Substitutions in a nanobody designed against a Bacillota arsenate reductase family protein

Target, an arsenate reductase family protein from Bacillota: MKTLFICYPKCSTCQKAKKHLIEAAVEFEEQHIVNSTPTSEQLKKYHEMSGLPLKRLFNTSGNSYKALNLKDKFDSLSDQEAYDLLASDGMLIKRPILVLENQVFFGYNKDQWPQ

Starting nanobody, numbered sequentially along the chain: QVQLQESGGGLVAAGGSLRLSCAASGNTSGIVAYGWYRQAPGKERELVASIFGRFIELYADSVKGRFTISRDNAKNTVYLAMASLKPEDTAVYYCAAKDRYGPGGYLFGPDFYDYWGQGTQVTVSS

A model of the two together, with the target as the first chain:
Amino acid sequence: MKTLFICYPKCSTCQKAKKHLIEAAVEFEEQHIVNSTPTSEQLKKYHEMSGLPLKRLFNTSGNSYKALNLKDKFDSLSDQEAYDLLASDGMLIKRPILVLENQVFFGYNKDQWPQ
Amino acid sequence: QVQLQESGGGLVAAGGSLRLSCAASGNTSGIVAYGWYRQAPGKERELVASIFGRFIELYADSVKGRFTISRDNAKNTVYLAMASLKPEDTAVYYCAAKDRYGPGGYLFGPDFYDYWGQGTQVTVSS
């Protein structure tokens, strides 16, 4: 129904993405990815709506990802374990997330986002 | 809710080994992570080891290579195997658990865990 923009406000990519939505006159609600982290159930739904491989939901360049040594362990994670892990630490989630009626994007995609 | 009960603490000579257990009871179906913390007199509580899911483990540098965290899901129990114990390992050890439905945040931040046990004393004599 209403567009949901899930972001970390201090992240420069999220700031660019927010500016994109404002310039495109998109009405949206904003959600803080750390203070109001999506639940495991929501992340499963968003993953399915994105059509992306599971790894693309992760902030693989981030400090939390590196500290858990997930690069070596990722292929052994079940989908449910991955969703639970992402829901536990919003800094693990690829940001921003744009939730549309029939589609979800992980990461800012200037060419594919609403214009 | 969830209750955590630690056991297995005691007095052990330096260089020795000890295995702590933490039994979880109550509504445990939502537990996604366990951790072990310790607190020596006059010091802040510090992370020792944690396990997320089946096999994502993290250890404090001071215990890496000497301590091993593991879990038995059938018994709702988490373990801390401690080897090569040193006098500086002397502390009260606390078990902690993270609920799937508890608030997200920073994975190993000070308020990450939702449930805590009462603690078990480990004393390592020189």
């Amino acid at each position: 129904m209403k567009t949901l923009f899930i972001c970390y406000p201090k992240c420069s990519t999220c700031q660019k993405a927010k500016k994109h939505l404002i310039e495109a006159a998109v009405e949206f609600e904003e959600q803080h990815i750390v203070n109001s982290t999506p639940t495991s159930e929501q992340l499963k739904k968003y993953h399915e709506m994105s059509g992306l491989p599971l790894k693309r939901l992760f902030n693989t360049s981030g400090n939390s990802y590196k500290a858990l040594n997930l690069k070596d362990k990722f292929d052994s994670l079940s989908d449910q374990e991955a969703y639970d892990l992402l829901a536990s630490d919003g800094m693990l989630i690829k940001r921003p997330i744009l939730v549309l009626e029939n589609q979800v994007f992980f990461g800012y995609n200037k060419d594919q986002w609403p214009q | 809710q969830v209750q955590l009960q630690e056991s297995g603490g005691g007095l052990v000579a330096a260089g020795g080994s000890l295995r702590l257990s933490c039994a979880a009871s109550g509504n445990t179906s939502g537990i996604v992570a366990y951790g072990w913390y310790r607190q020596a007199p006059g010091k802040e509580r510090e992370l020792v080891a944690s396990i997320f899911g089946r096999f994502i483990e993290l250890y404090a540098d001071s215990v890496k290579g000497r301590f091993t965290i593991s879990r038995d899901n059938a018994k709702n129990t988490v373990y801390l195997a401690m080897a090569s114990l040193k006098p500086e390992d002397t502390a009260v050890y606390y078990c902690a658990a993270k609920d799937r439905y508890g608030p997200g945040g920073y994975l190993f931040g000070p308020d990450f865990y939702d449930y805590w046990g009462q603690g078990t004393q480990v004393t390592v004599s020189s």

All structures here are predictions, and every binding outcome is inferred from them without any measurement.

1. Val32Ile enlarges a CDR1 residue that rests against target Asp84. Predicted affinity is essentially unchanged from the starting design, which remains the incumbent. Isoleucine meets the same aspartate and finds no other partner, so its extra carbon appears to add little.

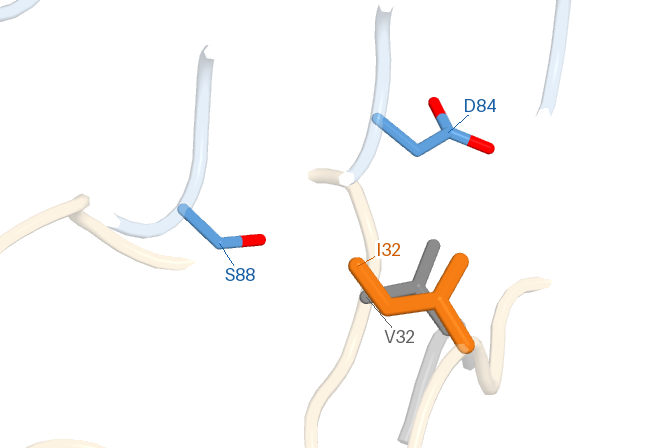
Val32Ile beside target Asp84 and Ser88, with the old side chain in gray, the new one in orange and target residues in blue. The close-ups each come from a single predicted structure, whose polar contacts are dashed; the description keeps to bonds found in a majority of the models.

2. Tyr106Phe removes the hydroxyl from a CDR3 residue that only grazes target Asp89. The mutant is predicted to bind about as well as the incumbent and is set aside. The ring now lies against target Met91, a suitable nonpolar partner, but with no evident benefit.

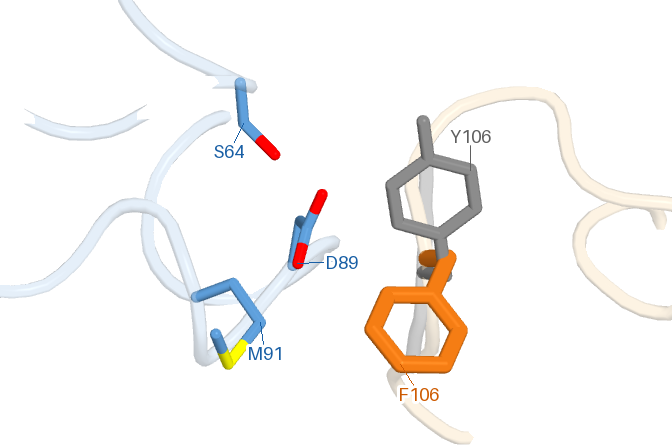
Tyr106Phe with target Ser64, Asp89 and Met91.

3. Thr28Ile/Tyr106Arg/Leu107Ile changes CDR1 and CDR3 together. Thr28 has no stable contact, Tyr106 grazes target Asp89, and Leu107 touches target Leu68, Leu85 and Asp89, hydrogen-bonding to the last through its backbone. The combination is predicted to strengthen binding and becomes the incumbent. Arg106 forms a salt bridge with target Asp89, hydrogen-bonds to Ser64 and lies against Val34 and Met91. Ile107 keeps the leucine's contacts except Leu85, while Ile28 stays out of contact. Binder Ile56 and Leu58 gain target Lys73 and Ala67, respectively, and binder Phe52 loses Ser88. The charge pairing is a plausible contributor, but this mutant cannot apportion credit.

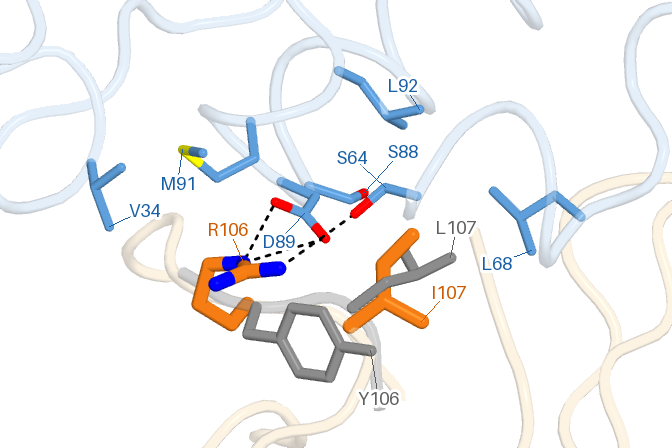
Tyr106Arg and Leu107Ile with target Val34, Ser64, Leu68, Asp89 and Met91.

4. Tyr101Ser shortens a CDR3 residue that just brushes target Glu41. Predicted affinity holds level, and the incumbent stays. Serine makes no lasting contact, which suggests that the tyrosine contributes little to this interface.

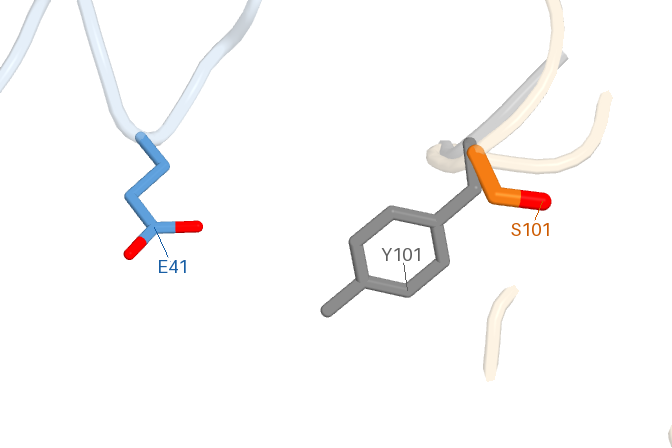
Tyr101Ser near target Glu41.

5. Phe55Glu puts an acid in place of a CDR2 ring that lies across target Lys73, Ser76 and Leu77. Binding is predicted to be about the same, and Phe55 is retained. Glutamate gives up the ring's contacts but hydrogen-bonds to target Ser76, while binder Phe52 picks up target Asp84 and Ser88. These gains may offset the loss, and the site is probably exposed enough to accept a charge.

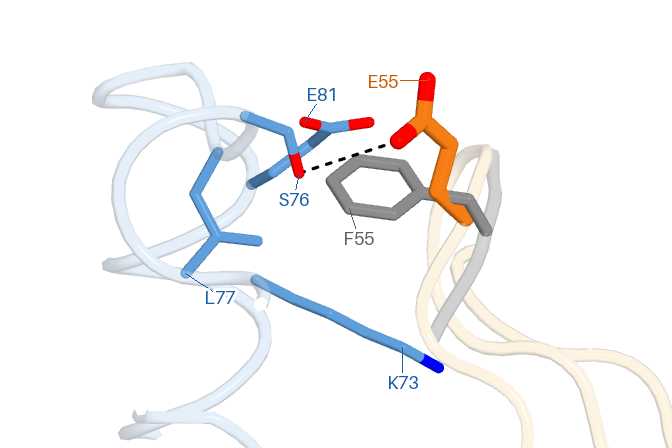
Phe55Glu with target Lys73, Ser76, Leu77 and Glu81.

6. Ile56Glu places an acid at the next CDR2 position, where isoleucine sits among target Leu68, Leu70, Lys73 and Leu77. Predicted affinity falls sharply, and the mutant is discarded. It has no reliably modelled binding pose, so no new contacts can be assigned. A carboxylate among these leucines would probably shed its water with little compensation, despite the nearby lysine.

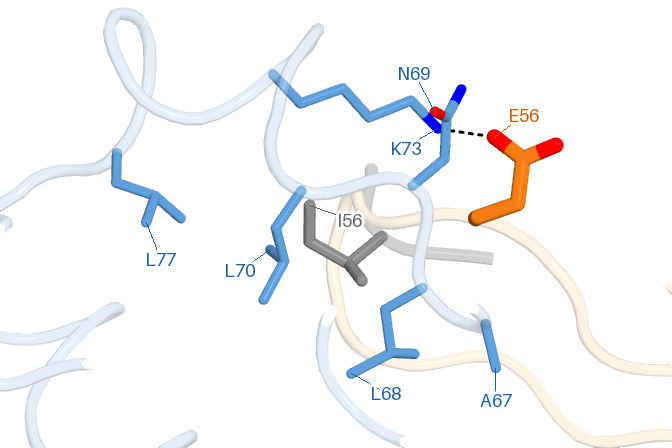
Ile56Glu with target Leu68, Leu70, Lys73 and Leu77.

7. Gly53Val adds a side chain to CDR2 where glycine scarcely reaches target Glu81. The mutant is predicted to bind better and takes over as the incumbent. Val53 now rests against Glu81, and binder Arg54 gains nonpolar contact with that glutamate while losing its backbone hydrogen bond to it. Valine likely fills a gap beside the aliphatic part of the glutamate and may also stiffen the loop.

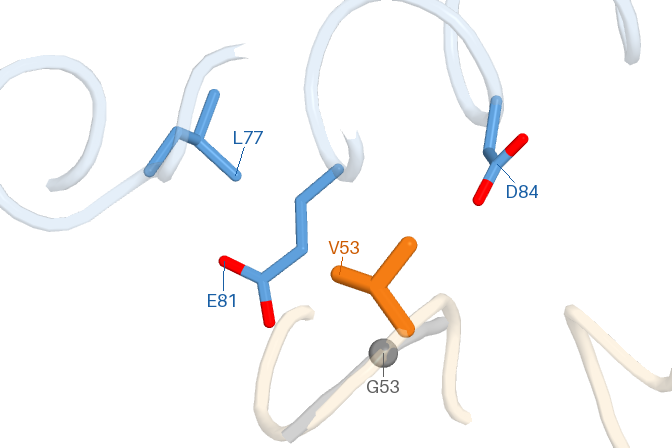
Gly53Val with target Leu77, Glu81 and Asp84.

8. Leu58Ile shifts the branch point of a CDR2 side chain touching target Ala67 and Leu68. Predicted binding is comparable, so Leu58 stays. Isoleucine keeps Leu68 and loses Ala67, implying that the alanine contact is of minor value.

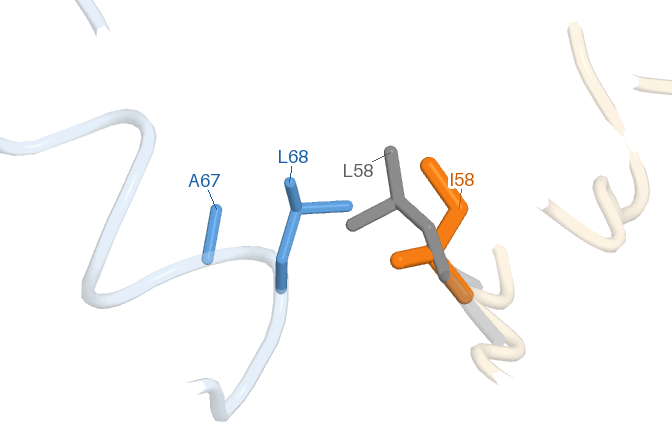
Leu58Ile with target Ala67 and Leu68.

9. Phe52Trp enlarges a CDR2 ring seated against target Leu68 and Leu85. The substitution is predicted to weaken binding greatly and is not kept. Tryptophan retains both leucines and adds target Ser88, while binder Arg100 loses target Ser40. These contacts alone do not explain so large a drop, though the indole may be too bulky to let the surrounding loops settle.

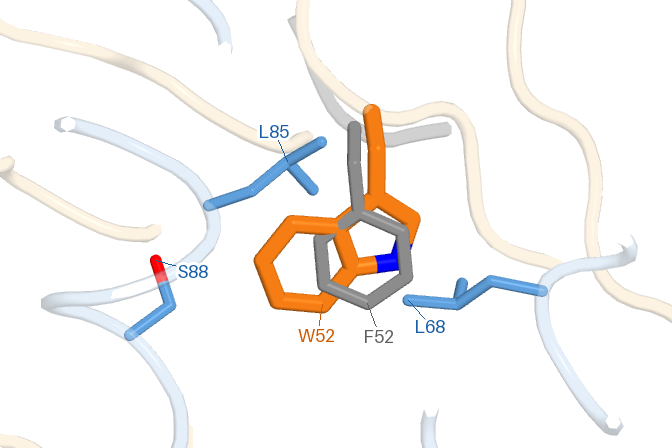
Phe52Trp with target Leu68, Leu85 and Ser88.

10. Val53Ser exchanges the valine resting against target Glu81 for a smaller, polar residue. Predicted affinity falls, and Val53 is retained. Serine still touches Glu81, but binder Arg54 loses its nonpolar contact there. Since valine outperforms both glycine and serine, branched nonpolar bulk seems to be what suits this position.

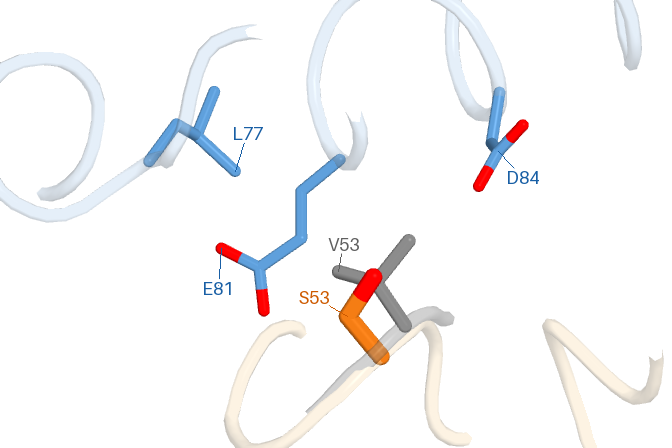
Val53Ser with target Leu77, Glu81 and Asp84.

11. Gly105Leu alters a CDR3 glycine whose backbone hydrogen-bonds to that of target Gly90. The mutant is predicted to bind much like the incumbent and is not adopted. Leucine reaches target Asn35, and binder Tyr101 now touches and hydrogen-bonds to target Glu41. The bond to Gly90 disappears, as does that between binder Arg106 and target Ser64, so gains and losses appear to cancel.

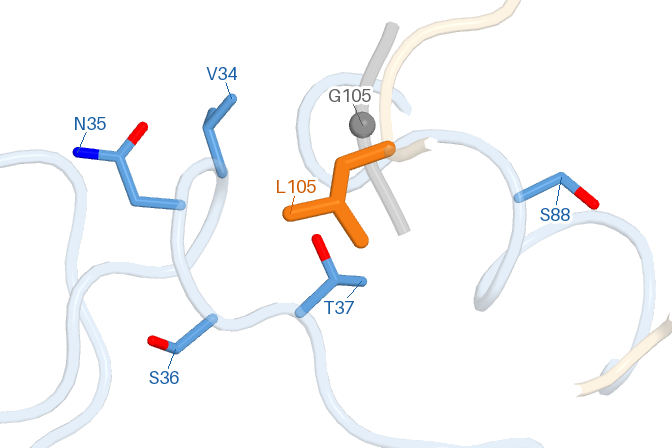
Gly105Leu with target Val34, Asn35, Ser36, Thr37 and Ser88.

12. Phe52Leu replaces the ring against target Leu68 and Leu85 with a smaller aliphatic group. Predicted affinity hardly moves, and Phe52 stays. Leu52 keeps both partners, and binder Val53 and Ile56 now also reach Leu85. Binder Ile107 trades target Leu68 for Ser88. Taken with the tryptophan mutant, this suggests that the site accepts a moderately sized hydrophobic residue, aromatic or not.

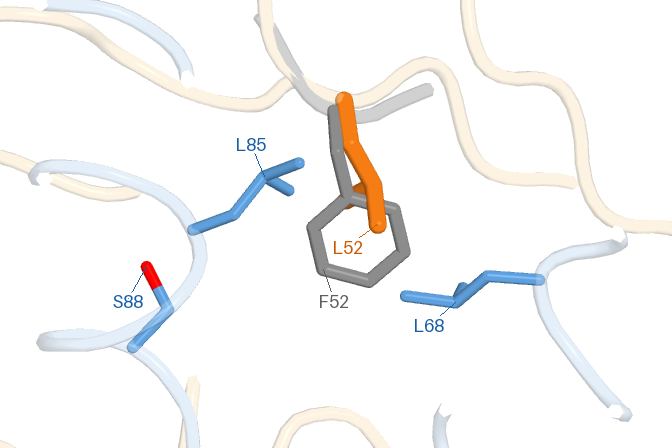
Phe52Leu with target Leu68, Leu85 and Ser88.

13. Gly105Ser/Arg106Tyr/Ile107Gly rewrites a stretch of CDR3. Gly105 hydrogen-bonds to the backbone of target Gly90; Arg106 engages target Val34, Ser64, Asp89 and Met91; and Ile107 touches target Leu68 and Asp89. The mutant is predicted to bind worse and is dropped. Tyr106 lies against target Tyr8, Val34 and Met91, but Ser105 and Gly107 only skim the surface. The salt bridge to Asp89 and the segment's hydrogen bonds are gone, and binder Arg100 and Phe108 lose target Ser40 and Ala67, respectively. New contacts from binder Lys98, Tyr101 and Phe108 apparently fail to compensate, although no single substitution can be blamed.

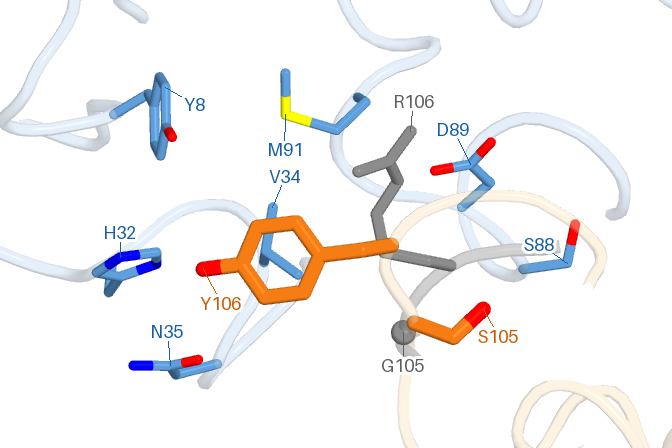
Gly105Ser and Arg106Tyr with target Tyr8, Val34, Ser88, Asp89 and Met91.

14. Phe112Ile removes a CDR3 ring that leans on target Ser88. Predicted affinity rises, making this mutant the incumbent. Isoleucine itself hardly reaches Ser88, but binder Phe52 and Lys98 now contact that serine, and binder Ile107 gains target Ser64. The benefit therefore seems indirect, with the smaller side chain perhaps letting neighboring residues move closer.

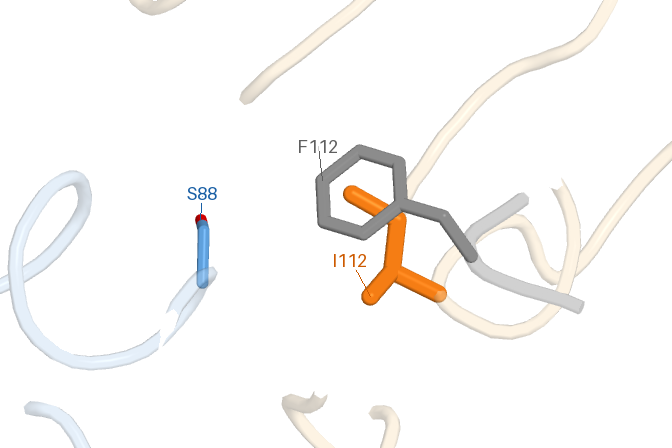
Phe112Ile beside target Ser88.

15. Gly104Ile adds bulk where CDR3 passes lightly over target Val34, Thr37, Ala87 and Ser88. No clear change in binding is predicted, and Gly104 is retained. Isoleucine meets target Asn35 and Ser36, but binder Gly105 loses its backbone hydrogen bonds to target Ser88 and Gly90, and binder Arg106 loses Val34. The side chain seems to gain its contacts at the expense of the adjoining loop.

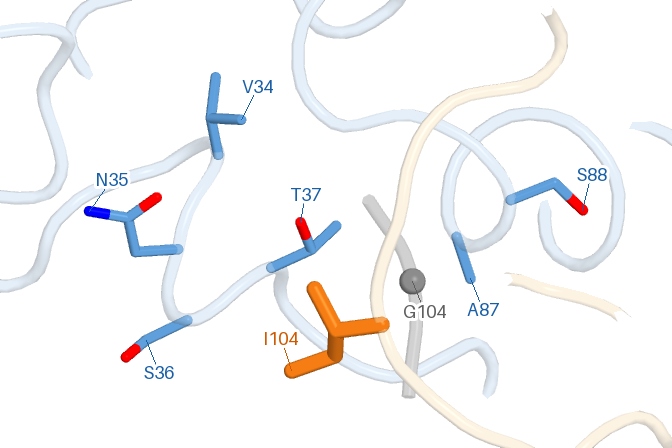
Gly104Ile with target Val34, Asn35, Ser36, Thr37 and Ser88.

16. Phe55Leu/Lys98Asn/Phe108Ser spans CDR2 and CDR3. Phe55 covers target Lys73, Ser76 and Leu77, Lys98 touches target Ser88, and Phe108 lies against target Ser64 and Ala67. The combination is predicted to weaken binding markedly and is rejected. Leu55 keeps the ring's partners and adds a backbone hydrogen bond to Lys73, Ser108 hydrogen-bonds to target Ser64 and Asp89, and Asn98 loses contact. Binder Phe52 parts from target Leu85 and Ser88, and binder Leu58 from Ala67, although binder Val32 and Val53 pick up Ser88 and Leu85. Lost nonpolar packing may outweigh the new hydrogen bonds. The earlier tolerance of Glu55 points toward the CDR3 substitutions, but neither is tested alone.

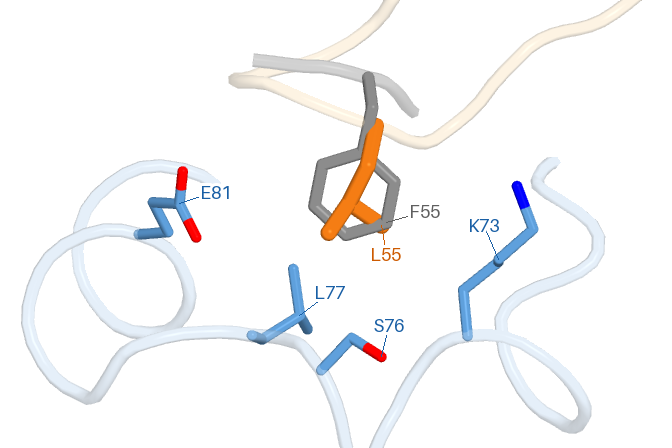
Phe55Leu with target Lys73, Ser76, Leu77 and Glu81.

17. Gly104Gln introduces a polar side chain at the glycine that skims target Val34, Thr37, Ala87 and Ser88. Predicted affinity stays about level, and the incumbent stands. Glutamine touches target Asn35 and hydrogen-bonds to both the side chain and backbone of Thr37. As with isoleucine, binder Gly105 loses its backbone bonds to target Ser88 and Gly90, suggesting another even exchange.

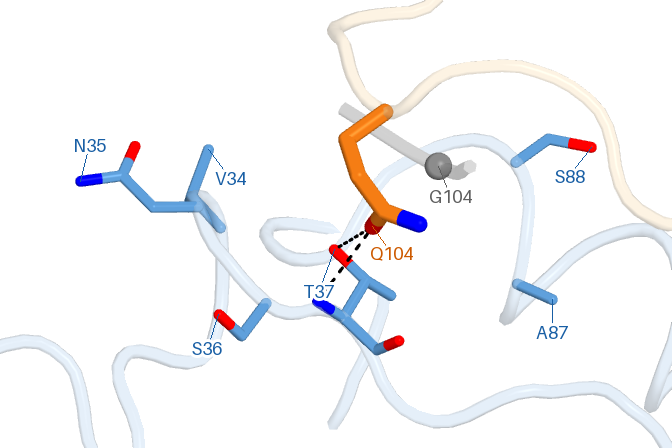
Gly104Gln with target Val34, Asn35, Ser36, Thr37 and Ser88.

18. Ile107Leu restores the starting residue where isoleucine touches target Ser64, Leu68, Ser88 and Asp89 and hydrogen-bonds to Asp89 through its backbone. The mutant is predicted to bind worse, so Ile107 stays. Leucine keeps the hydrogen bond but loses Ser88, and binder Phe108 loses target Ser64. The β-branched shape probably seats this part of CDR3 better, which supports a role for Leu107Ile in the gain of mutant 3.

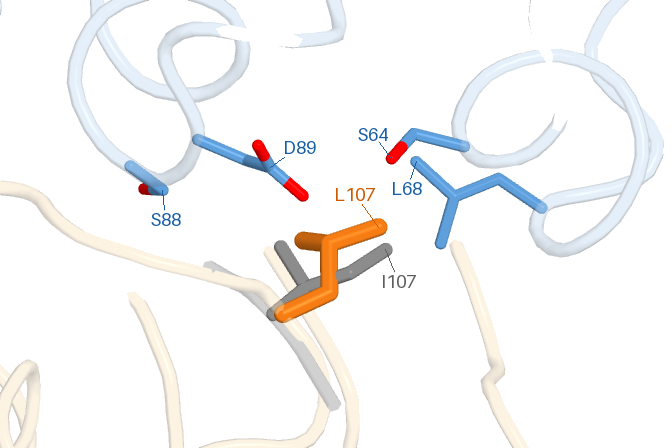
Ile107Leu with target Ser64, Leu68, Ser88 and Asp89.

The best design overall is mutant 14, which carries Thr28Ile/Gly53Val/Tyr106Arg/Leu107Ile/Phe112Ile. Its interface is confidently modelled, and it is predicted to bind far better than the starting nanobody.

Final sequence: QVQLQESGGGLVAAGGSLRLSCAASGNISGIVAYGWYRQAPGKERELVASIFVRFIELYADSVKGRFTISRDNAKNTVYLAMASLKPEDTAVYYCAAKDRYGPGGRIFGPDIYDYWGQGTQVTVSS

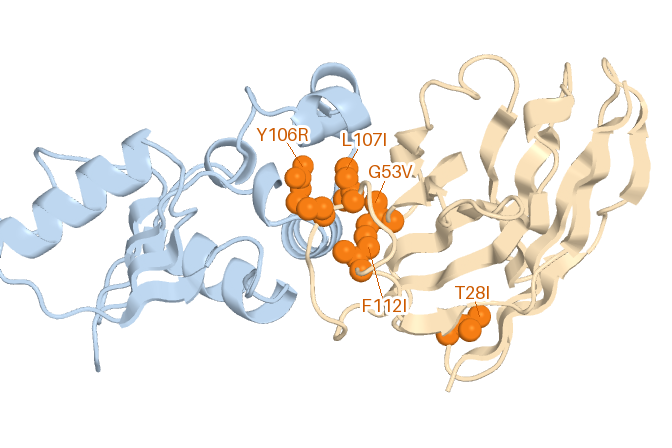
The final complex, with the target in pale blue, the binder in pale orange and side chains that differ from the start as orange spheres.

The predictions favor a binder that covers the target's Leu68, Leu70, Leu77 and Leu85 with well-fitting nonpolar side chains. In CDR2, this means isoleucine at 56 and phenylalanine or leucine at 52, supported by valine at 53 against target Glu81. In CDR3, isoleucine is preferred to leucine at 107, where it touches target Leu68 and hydrogen-bonds to Asp89 through its backbone. Isoleucine is also preferred to phenylalanine at 112, apparently because it leaves room around target Ser88.

The best model also pairs binder Arg54, Arg100 and Arg106 with target Glu81, Asp84 and Asp89, respectively, although no mutant isolates the value of these salt bridges. Binder positions 32, 55, 58, 101, 104 and 105 accept the single substitutions tried without a predicted gain, and at 104 and 105 new side-chain contacts come at the cost of backbone hydrogen bonds. The predictions argue most strongly against an acid at binder position 56, tryptophan at 52 and the combination Phe55Leu/Lys98Asn/Phe108Ser. They also disfavor glycine or serine at 53 and the joint removal of Gly105, Arg106 and Ile107 from the segment that holds target Asp89 and Gly90.